# A minibinder against a DUF3617 family protein

The target, a DUF3617 family protein from Sphingomonadales: MKKLNRVLPIFIIFPATTALCMDQMPTFTPGEWEITTQQEAGATYKDSNSKREGGFSSIKEDKPKQVIKMCVTKDHAKLSPQLFAPKCQFSNAVYSEKEMKADLNCSNPSMPMQGNIRMTILNGGKEISGFQFLSGGGKQVGAMMMTNIRMKYLDECSDKK

The starting binder, 91 residues long: MKLIEKMKVVNVELDGNTFFVLVSIIYAEDDEENPVYMLGVLDPKLRKHTAAEVWFEDGEIKVEFFSEKYKDDEDKIKEIKEIFKLVLKKL

Folding the sequences together gives this model.
């Protein structure tokens, strides 16, 4: 005795494509990349000697530009929040053709921070630019950190050494 | 005394530009009337960012940048004040 036919409409096959899928991250050119970071950081705290209303004082720092070179393999050349914020958890990730944005939660026991990251692929995949913004702090200090991230494609990775 | 931090991300429009703003509001648990606002302002059109501390003093908006390059830049101070007013409407 044959059972019922299980012919499903082909049109049902297409419901799963969403912008929130991790496999839909924009990819970029694998290779050697020059990564430049510029960071501004600040903290605000109560100070009994402050003349400001509210009694707050602050420390601000515009940190020196840092430049590194890194080989990015094909498997890692995706615009993922984890690539740029490896010690943070992320949520609400949104991907478009050349852009990634997400919320960050960096659960450092000394100074928990939360914020946002946004990265964009430029110049036909030869440049990446973006920015990370974090805020939070401890019981007696509020803190903020802004990091500008710029990447420039240099060449294929060296397979020597 | 404990400091309280509240964070929000907003988009604002000023003079045909969209700005993405992270706002961190810092206040003392026993003095909610005198907060400090830390703003991270991203201008996607120019791919620049500006970090500033903003507060009220005698009803006037005060701005202090994280970077010394904007210290006496009156146009930038005015821009940040206008962005801050738009941000307040969305908080």
């Amino acid at each position: 005795m044959k059972k019922l036919n299980r012919v499903l409409p082909i049109f049902i096959i297409f419901p799963a494509t969403t912008a929130l899928c991790m496999d839909q991250m924009p990819t970029f050119t694998p290779g050697e990349w020059e990564i430049t970071t510029q960071q501004e950081a600040g903290a605000t705290y109560k100070d009994s000697n402050s003349k400001r209303e509210g009694g707050f004082s602050s420390i601000k720092e515009d940190k020196p530009k840092q430049v590194i070179k890194m080989c990015v393999t094909k498997d890692h050349a995706k615009l993922s929040p984890q690539l740029f914020a490896p010690k943070c958890q992320f949520s609400n990730a949104v991907y478009s053709e050349k852009e990634m944005k997400a919320d960050l939660n960096c659960s450092n026991p000394s100074m928990p921070m939360q914020g946002n990251i946004r990265m964009t692929i430029l110049n036909g995949g030869k440049e990446i630019s973006g920015f990370q913004f974090l805020s939070g702090g401890g019981k007696q200090v509020g803190a903020m950190m802004m990091t500008n991230i710029r990447m420039k494609y240099l060449d294929e990775c060296s397979d020597k050494k | 005394m404990k400091l309280i931090e509240k964070m929000k991300v907003v988009n604002v429009e000023l003079d045909g530009n969209t700005f993405f703003v992270l706002v961190s509001i810092i206040y003392a648990e026993d003095d909610e009337e005198n907060p400090v606002y830390m703003l991270g302002v991203l201008d996607p059109k120019l791919r620049k960012h500006t970090a500033a501390e903003v507060w009220f003093e005698d009803g006037e908006i005060k701005v202090e940048f994280f970077s010394e390059k904007y210290k006496d830049d009156e146009d930038k101070i005015k821009e940040i004040k206008e962005i801050f007013k738009l941000v307040l409407k969305k908080l």

The site is mainly β-strand. It combines the target's nonpolar F56, F131, F133, M144 and M146 with a charged region around R52, E53 and K60, and the binder meets it with its own strands and loops. All structures and binding outcomes here are computed predictions, with none measured. Each round changes the incumbent, the best binder so far.

## Round 1: Y27E and L42F

With Y27E and L42F, predicted affinity is lower. Binder Y27, on strand 2, only grazes target F56, and glutamate finds no lasting partner. On strand 3, L42 rests against target F131, whereas phenylalanine lies by target S135, G136 and G137. The binder docks differently, which obscures each change's part.

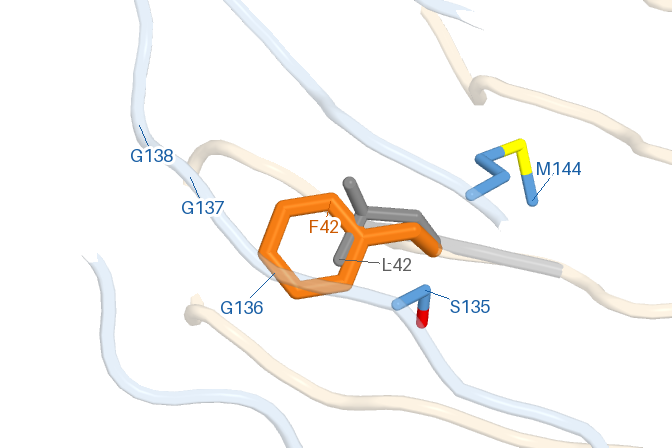
L42F near target S135–G138, with the old binder laid onto the new pose (old side chain gray, new orange, target blue). These views use one predicted model apiece and draw its polar contacts as dashes; the text follows the consensus of the predictions, so the two can differ.

## Round 2: F20W and I26Q

F20W and I26Q, both on strand 2, leave predicted affinity much lower. Binder F20 lies against target R118, and I26 against target T44, F56 and G142. The variant cannot be placed reliably, so crowding by tryptophan and the cost of burying an amide remain conjectures.

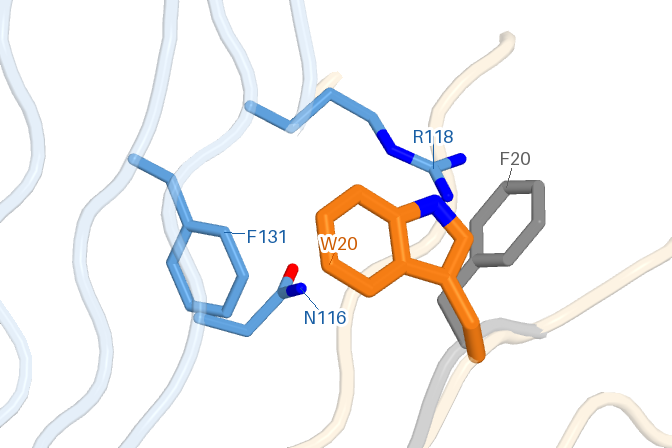
F20W by target N116, R118 and F131, with the variant laid onto the earlier pose.

## Round 3: E5M, E53R and S67V

After E5M, E53R and S67V, predicted affinity is far lower. Each removes a hydrogen-bonding group: binder E5 bonds to target S135, E53 to target T44 and S58, and S67 to target D62. Binder E53, on strand 4, also forms salt bridges with target R52 and K60, which arginine would probably repel. No dependable pose emerges to confirm this.

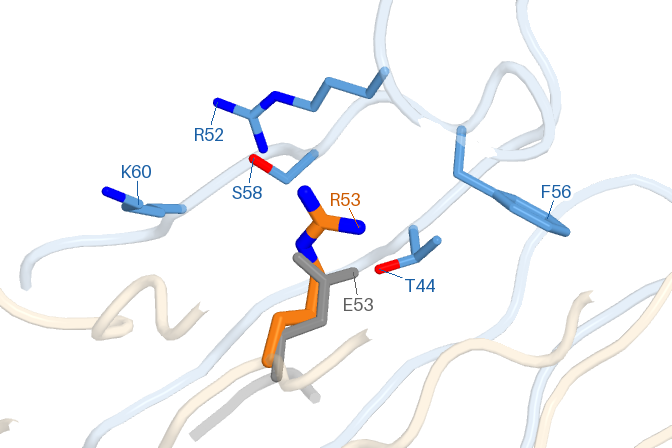
E53R with target T44, R52, S58 and K60.

## Round 4: M7R, M38H and D58K

M7R, M38H and D58K give higher predicted affinity, and all are carried forward. On strand 1, arginine keeps methionine's packing against target Q114 and adds a hydrogen bond to target S135. On strand 3, histidine stays against target M144 and turns packing with target T44 into a hydrogen bond. The loop change D58K removes an acid near target E53, and K58 makes a backbone hydrogen bond with that residue. Relieved repulsion may help, but no change is isolated.

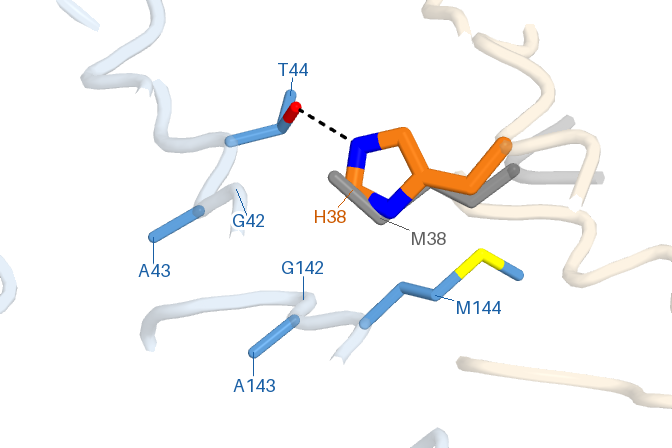
M38H among target T44, A143 and M144.

## Round 5: L22F and E57D

L22F with E57D leaves predicted affinity about the same, and the incumbent stays. On strand 2, phenylalanine retains target F133 but exchanges M144 for N116. The shorter D57 loses packing against target R52 and a bond to the backbone of target E53, while remaining near that residue's negative charge. The changes may cancel, or both may matter little.

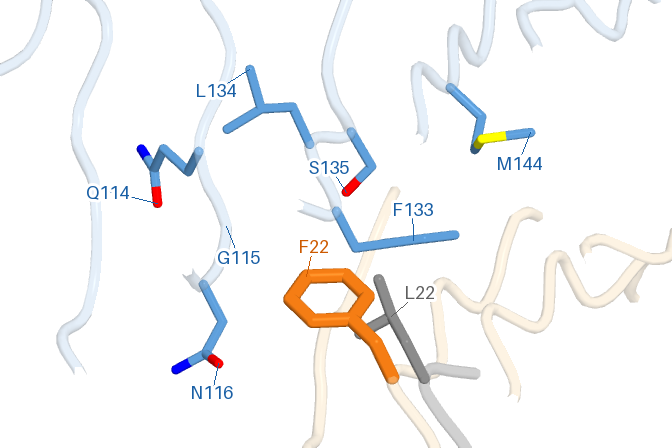
L22F near target N116, F133 and M144.

## Round 6: H38W, E57I and F66L

The combination H38W, E57I and F66L has lower predicted affinity. Tryptophan touches more of the target, reaching S58 and K60, but the hydrogen bonds to target T44 from binder positions 38 and 53 disappear. Binder I57 scarcely reaches the target, and L66, in a loop, loses target G42. Broader packing at one position apparently fails to repay these losses.

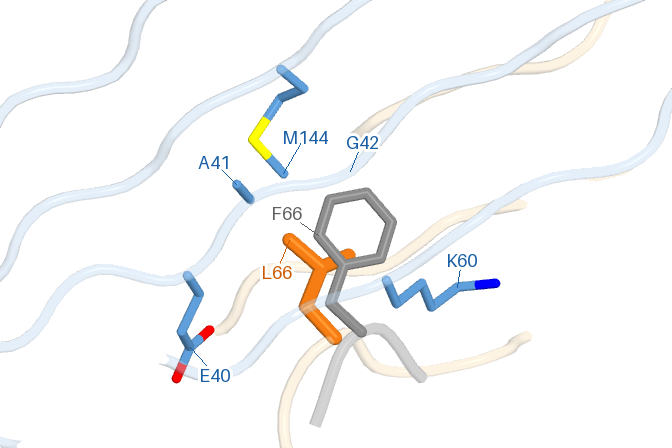
F66L against target E40, A41, G42, K60 and M144.

## Round 7: E5N and H49A

Under E5N and H49A, predicted affinity is higher, making this the new incumbent. On strand 1, asparagine replaces glutamate's hydrogen bond to target S135 with one to the backbone of target G136. On strand 4, alanine keeps target F131 and M146 and trades N148 for F133. A small nonpolar group may let these surfaces settle together, though either change could supply the gain.

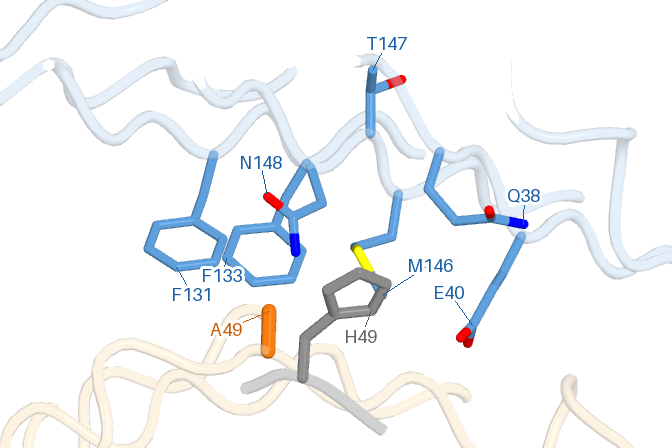
H49A facing target F131, F133, M146 and N148.

## Round 8: L3V, Y27F and L39Y

L3V, Y27F and L39Y yield lower predicted affinity. On strand 1, valine preserves the backbone pairing with target K139 but loses leucine's contacts with target F56 and V141. Binder positions 27 and 39 stay marginal, so the shorter side chain at 3 is the likeliest cause.

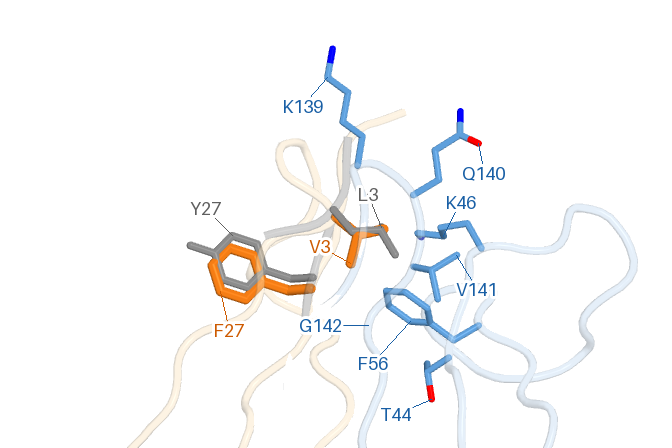
L3V and Y27F near target F56, K139, Q140 and V141.

## Round 9: L3N, K58L and E64R

With L3N, K58L and E64R, predicted affinity is much lower. Polar N3 loses both leucine's packing and its backbone pairing, merely brushing target G137. On strand 5, E64R gives up a salt bridge to target K60 and places positive charge near target R52, despite bonding to target S58. Binder L58 keeps its backbone bond, which points suspicion at the other changes.

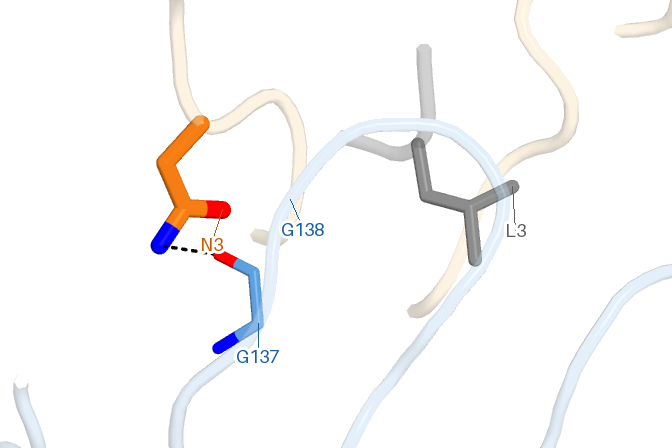
L3N near target G137 and G138, with the old binder laid onto the new pose.

## Round 10: R7N and A49D

R7N and A49D together have lower predicted affinity. Asparagine bonds to target S135 but loses arginine's hold on target Q114. Aspartate bonds to target N148, yet loses F133 and sets a charge against F131 and M146. Shedding water from a carboxylate there may cost more than the bond returns.

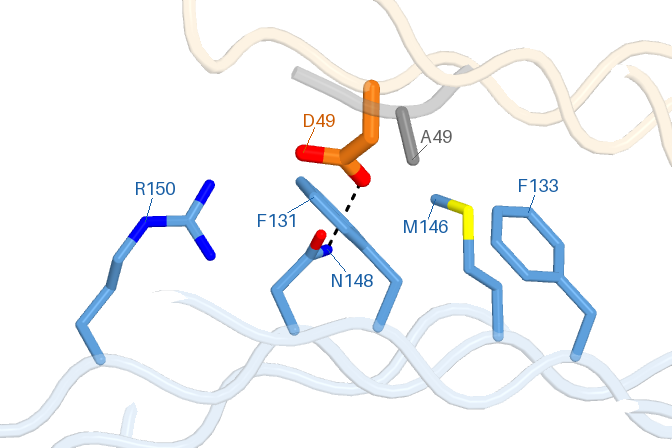
A49D beside target F131, F133, M146 and N148.

## Round 11: N5Q and V36E

For N5Q with V36E, predicted affinity is lower. Glutamine keeps the bond to target G136. On strand 3, glutamate stays against target F56, bonds to target T44 and adds a salt bridge with target R52. These contacts do not explain the result, although binder F20 does lose target N116 and F133.

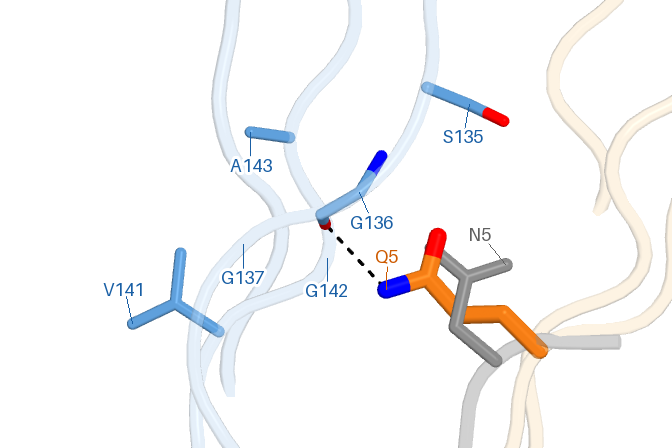
N5Q by target S135, G136 and G137.

## Round 12: L22I and E53R

L22I and E53R result in lower predicted affinity. Isoleucine retains target F133 and swaps M144 for N116 and F131. Arginine still bonds to target S58, but forfeits glutamate's salt bridges and sits near the like charge of target R52. With round 3, this suggests that binder position 53 needs its acid.

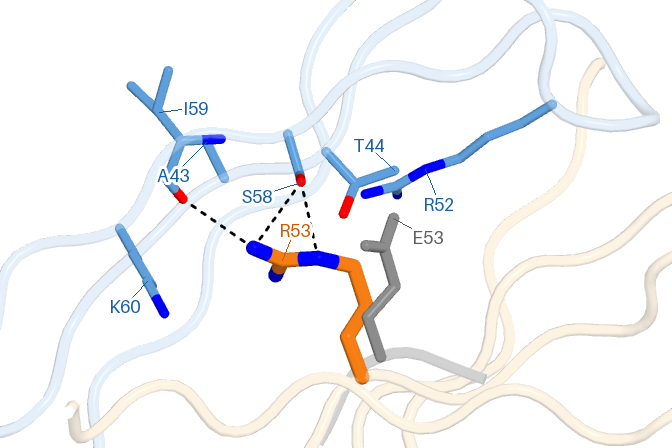
E53R among target R52, S58, I59 and K60.

## Round 13: L22F and H38M

Pairing L22F with H38M gives higher predicted affinity, and the variant becomes the incumbent. Phenylalanine keeps target F133 and M144 while spreading onto G115, L134 and S135. The restored methionine trades histidine's hydrogen bond for packing along target G42, A43 and T44. L22F brought no net gain in round 5, so any benefit may depend on the accompanying residues.

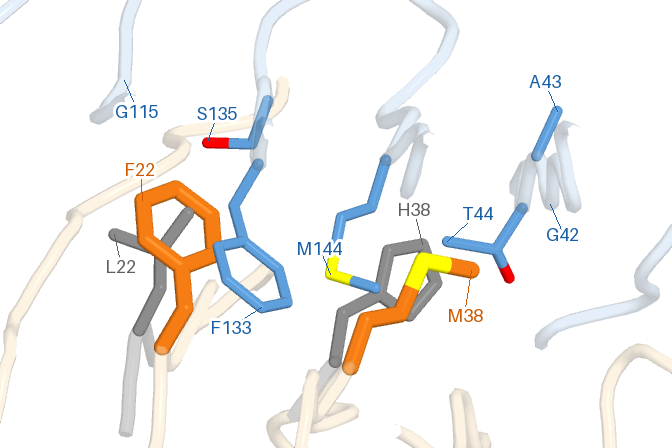
L22F and H38M with target G42, A43, T44, F133, S135 and M144.

## Round 14: R7L, F22V and R47D

R7L, F22V and R47D leave predicted affinity lower. Leucine touches target Q114 but cannot make arginine's hydrogen bonds, and valine reaches only target F133. On strand 4, aspartate keeps the backbone bond with target R150 but loses packing against target L122. Each shorter side chain gives something up, so the loss may be shared.

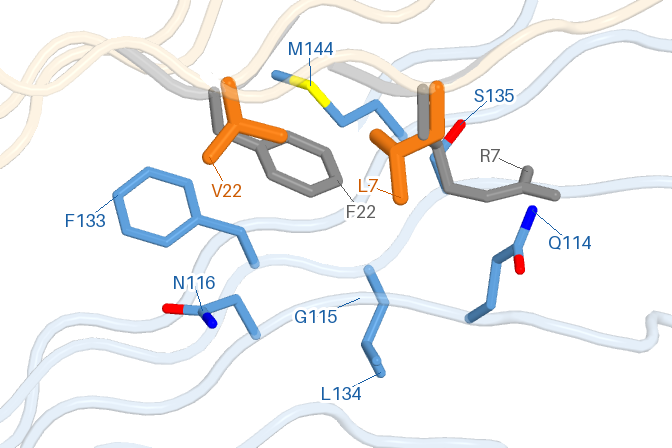
F22V and R7L near target Q114, F133, S135 and M144.

## Round 15: R47I and A49Q

With R47I and A49Q, predicted affinity is lower. Isoleucine loses target L122 and the backbone bond with target R150. Glutamine bonds to the backbone of target M146 but leaves target F131. As in round 10, a larger polar residue at 49 gains a hydrogen bond while losing an aromatic neighbor, possibly a poor trade.

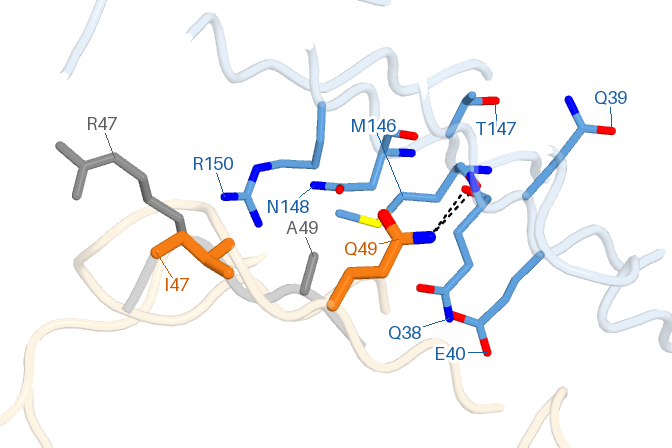
A49Q and R47I by target M146, N148 and R150.

## Round 16: L3Y, L39W and F66V

L3Y, L39W and F66V give far lower predicted affinity. The binder shifts to another pose, with Y3 against target G130 and F131 and the formerly peripheral position 39 against target F133, S135 and M144. Binder V66 holds no stable contact. Added bulk and the missing F66 ring may together undo the original fit.

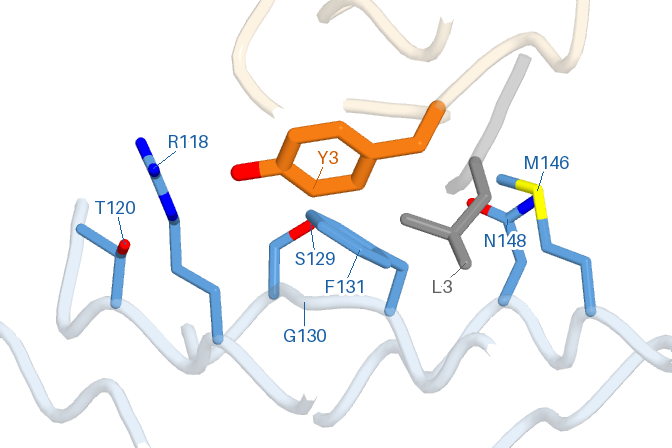
L3Y near target G130, F131 and N148, with the old binder laid onto the new pose.

## Round 17: T50K and F56W

After T50K and F56W, predicted affinity is essentially unchanged, and the incumbent stays. Both strand 4 positions remain peripheral, with 50 skimming target M146 and 56 skimming target E53, which probably explains their tolerance.

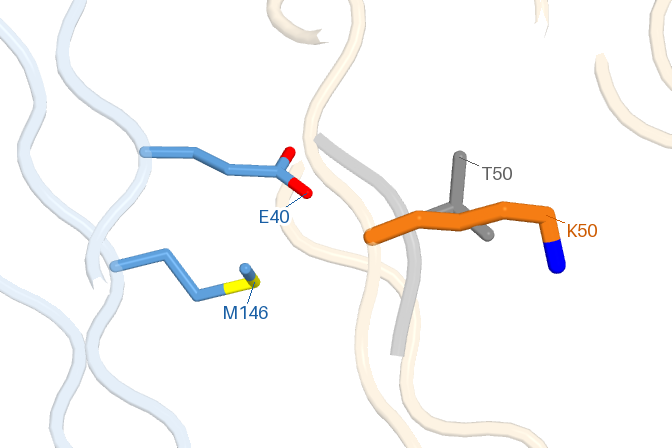
T50K near target E40 and M146.

## The resulting binder

The best design comes from round 13: MKLINKRKVVNVELDGNTFFVFVSIIYAEDDEENPVYMLGVLDPKLRKATAAEVWFEKGEIKVEFFSEKYKDDEDKIKEIKEIFKLVLKKL

It differs from the start by E5N, M7R, L22F, H49A and D58K. Its predicted affinity is far higher, and its interface is modelled with confidence.

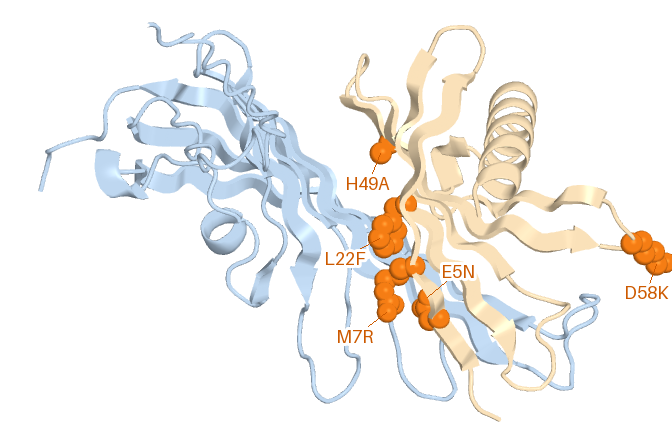
The final complex, with target pale blue, binder pale orange and side chains changed from the start as orange spheres.

## What this target wants

The predictions favor a nonpolar center, though grouped changes make each preference an inference. Binder F20 and F22 cover target F133, M38 and F66 meet target G42 and M144, and a small A49 faces target F131 and M146. Binder L3 reaches target F56 and V141 while pairing its backbone with target K139, and I26 and L42 extend the packing.

Around that center, they favor matched polar groups: binder N5 at the backbone of target G136, R7 at target Q114 and S135, and a long R47 along target L122. Acids at binder 53 and 64 suit target K60, with 53 also engaging R52, while binder 58 seems better without an acid beside target E53.

They disfavor positive charge at binder 53 or 64, larger polar residues at 49, and shortened side chains at 3, 7 or 66. An added hydrogen bond or salt bridge does not reliably raise predicted affinity when packing is lost elsewhere.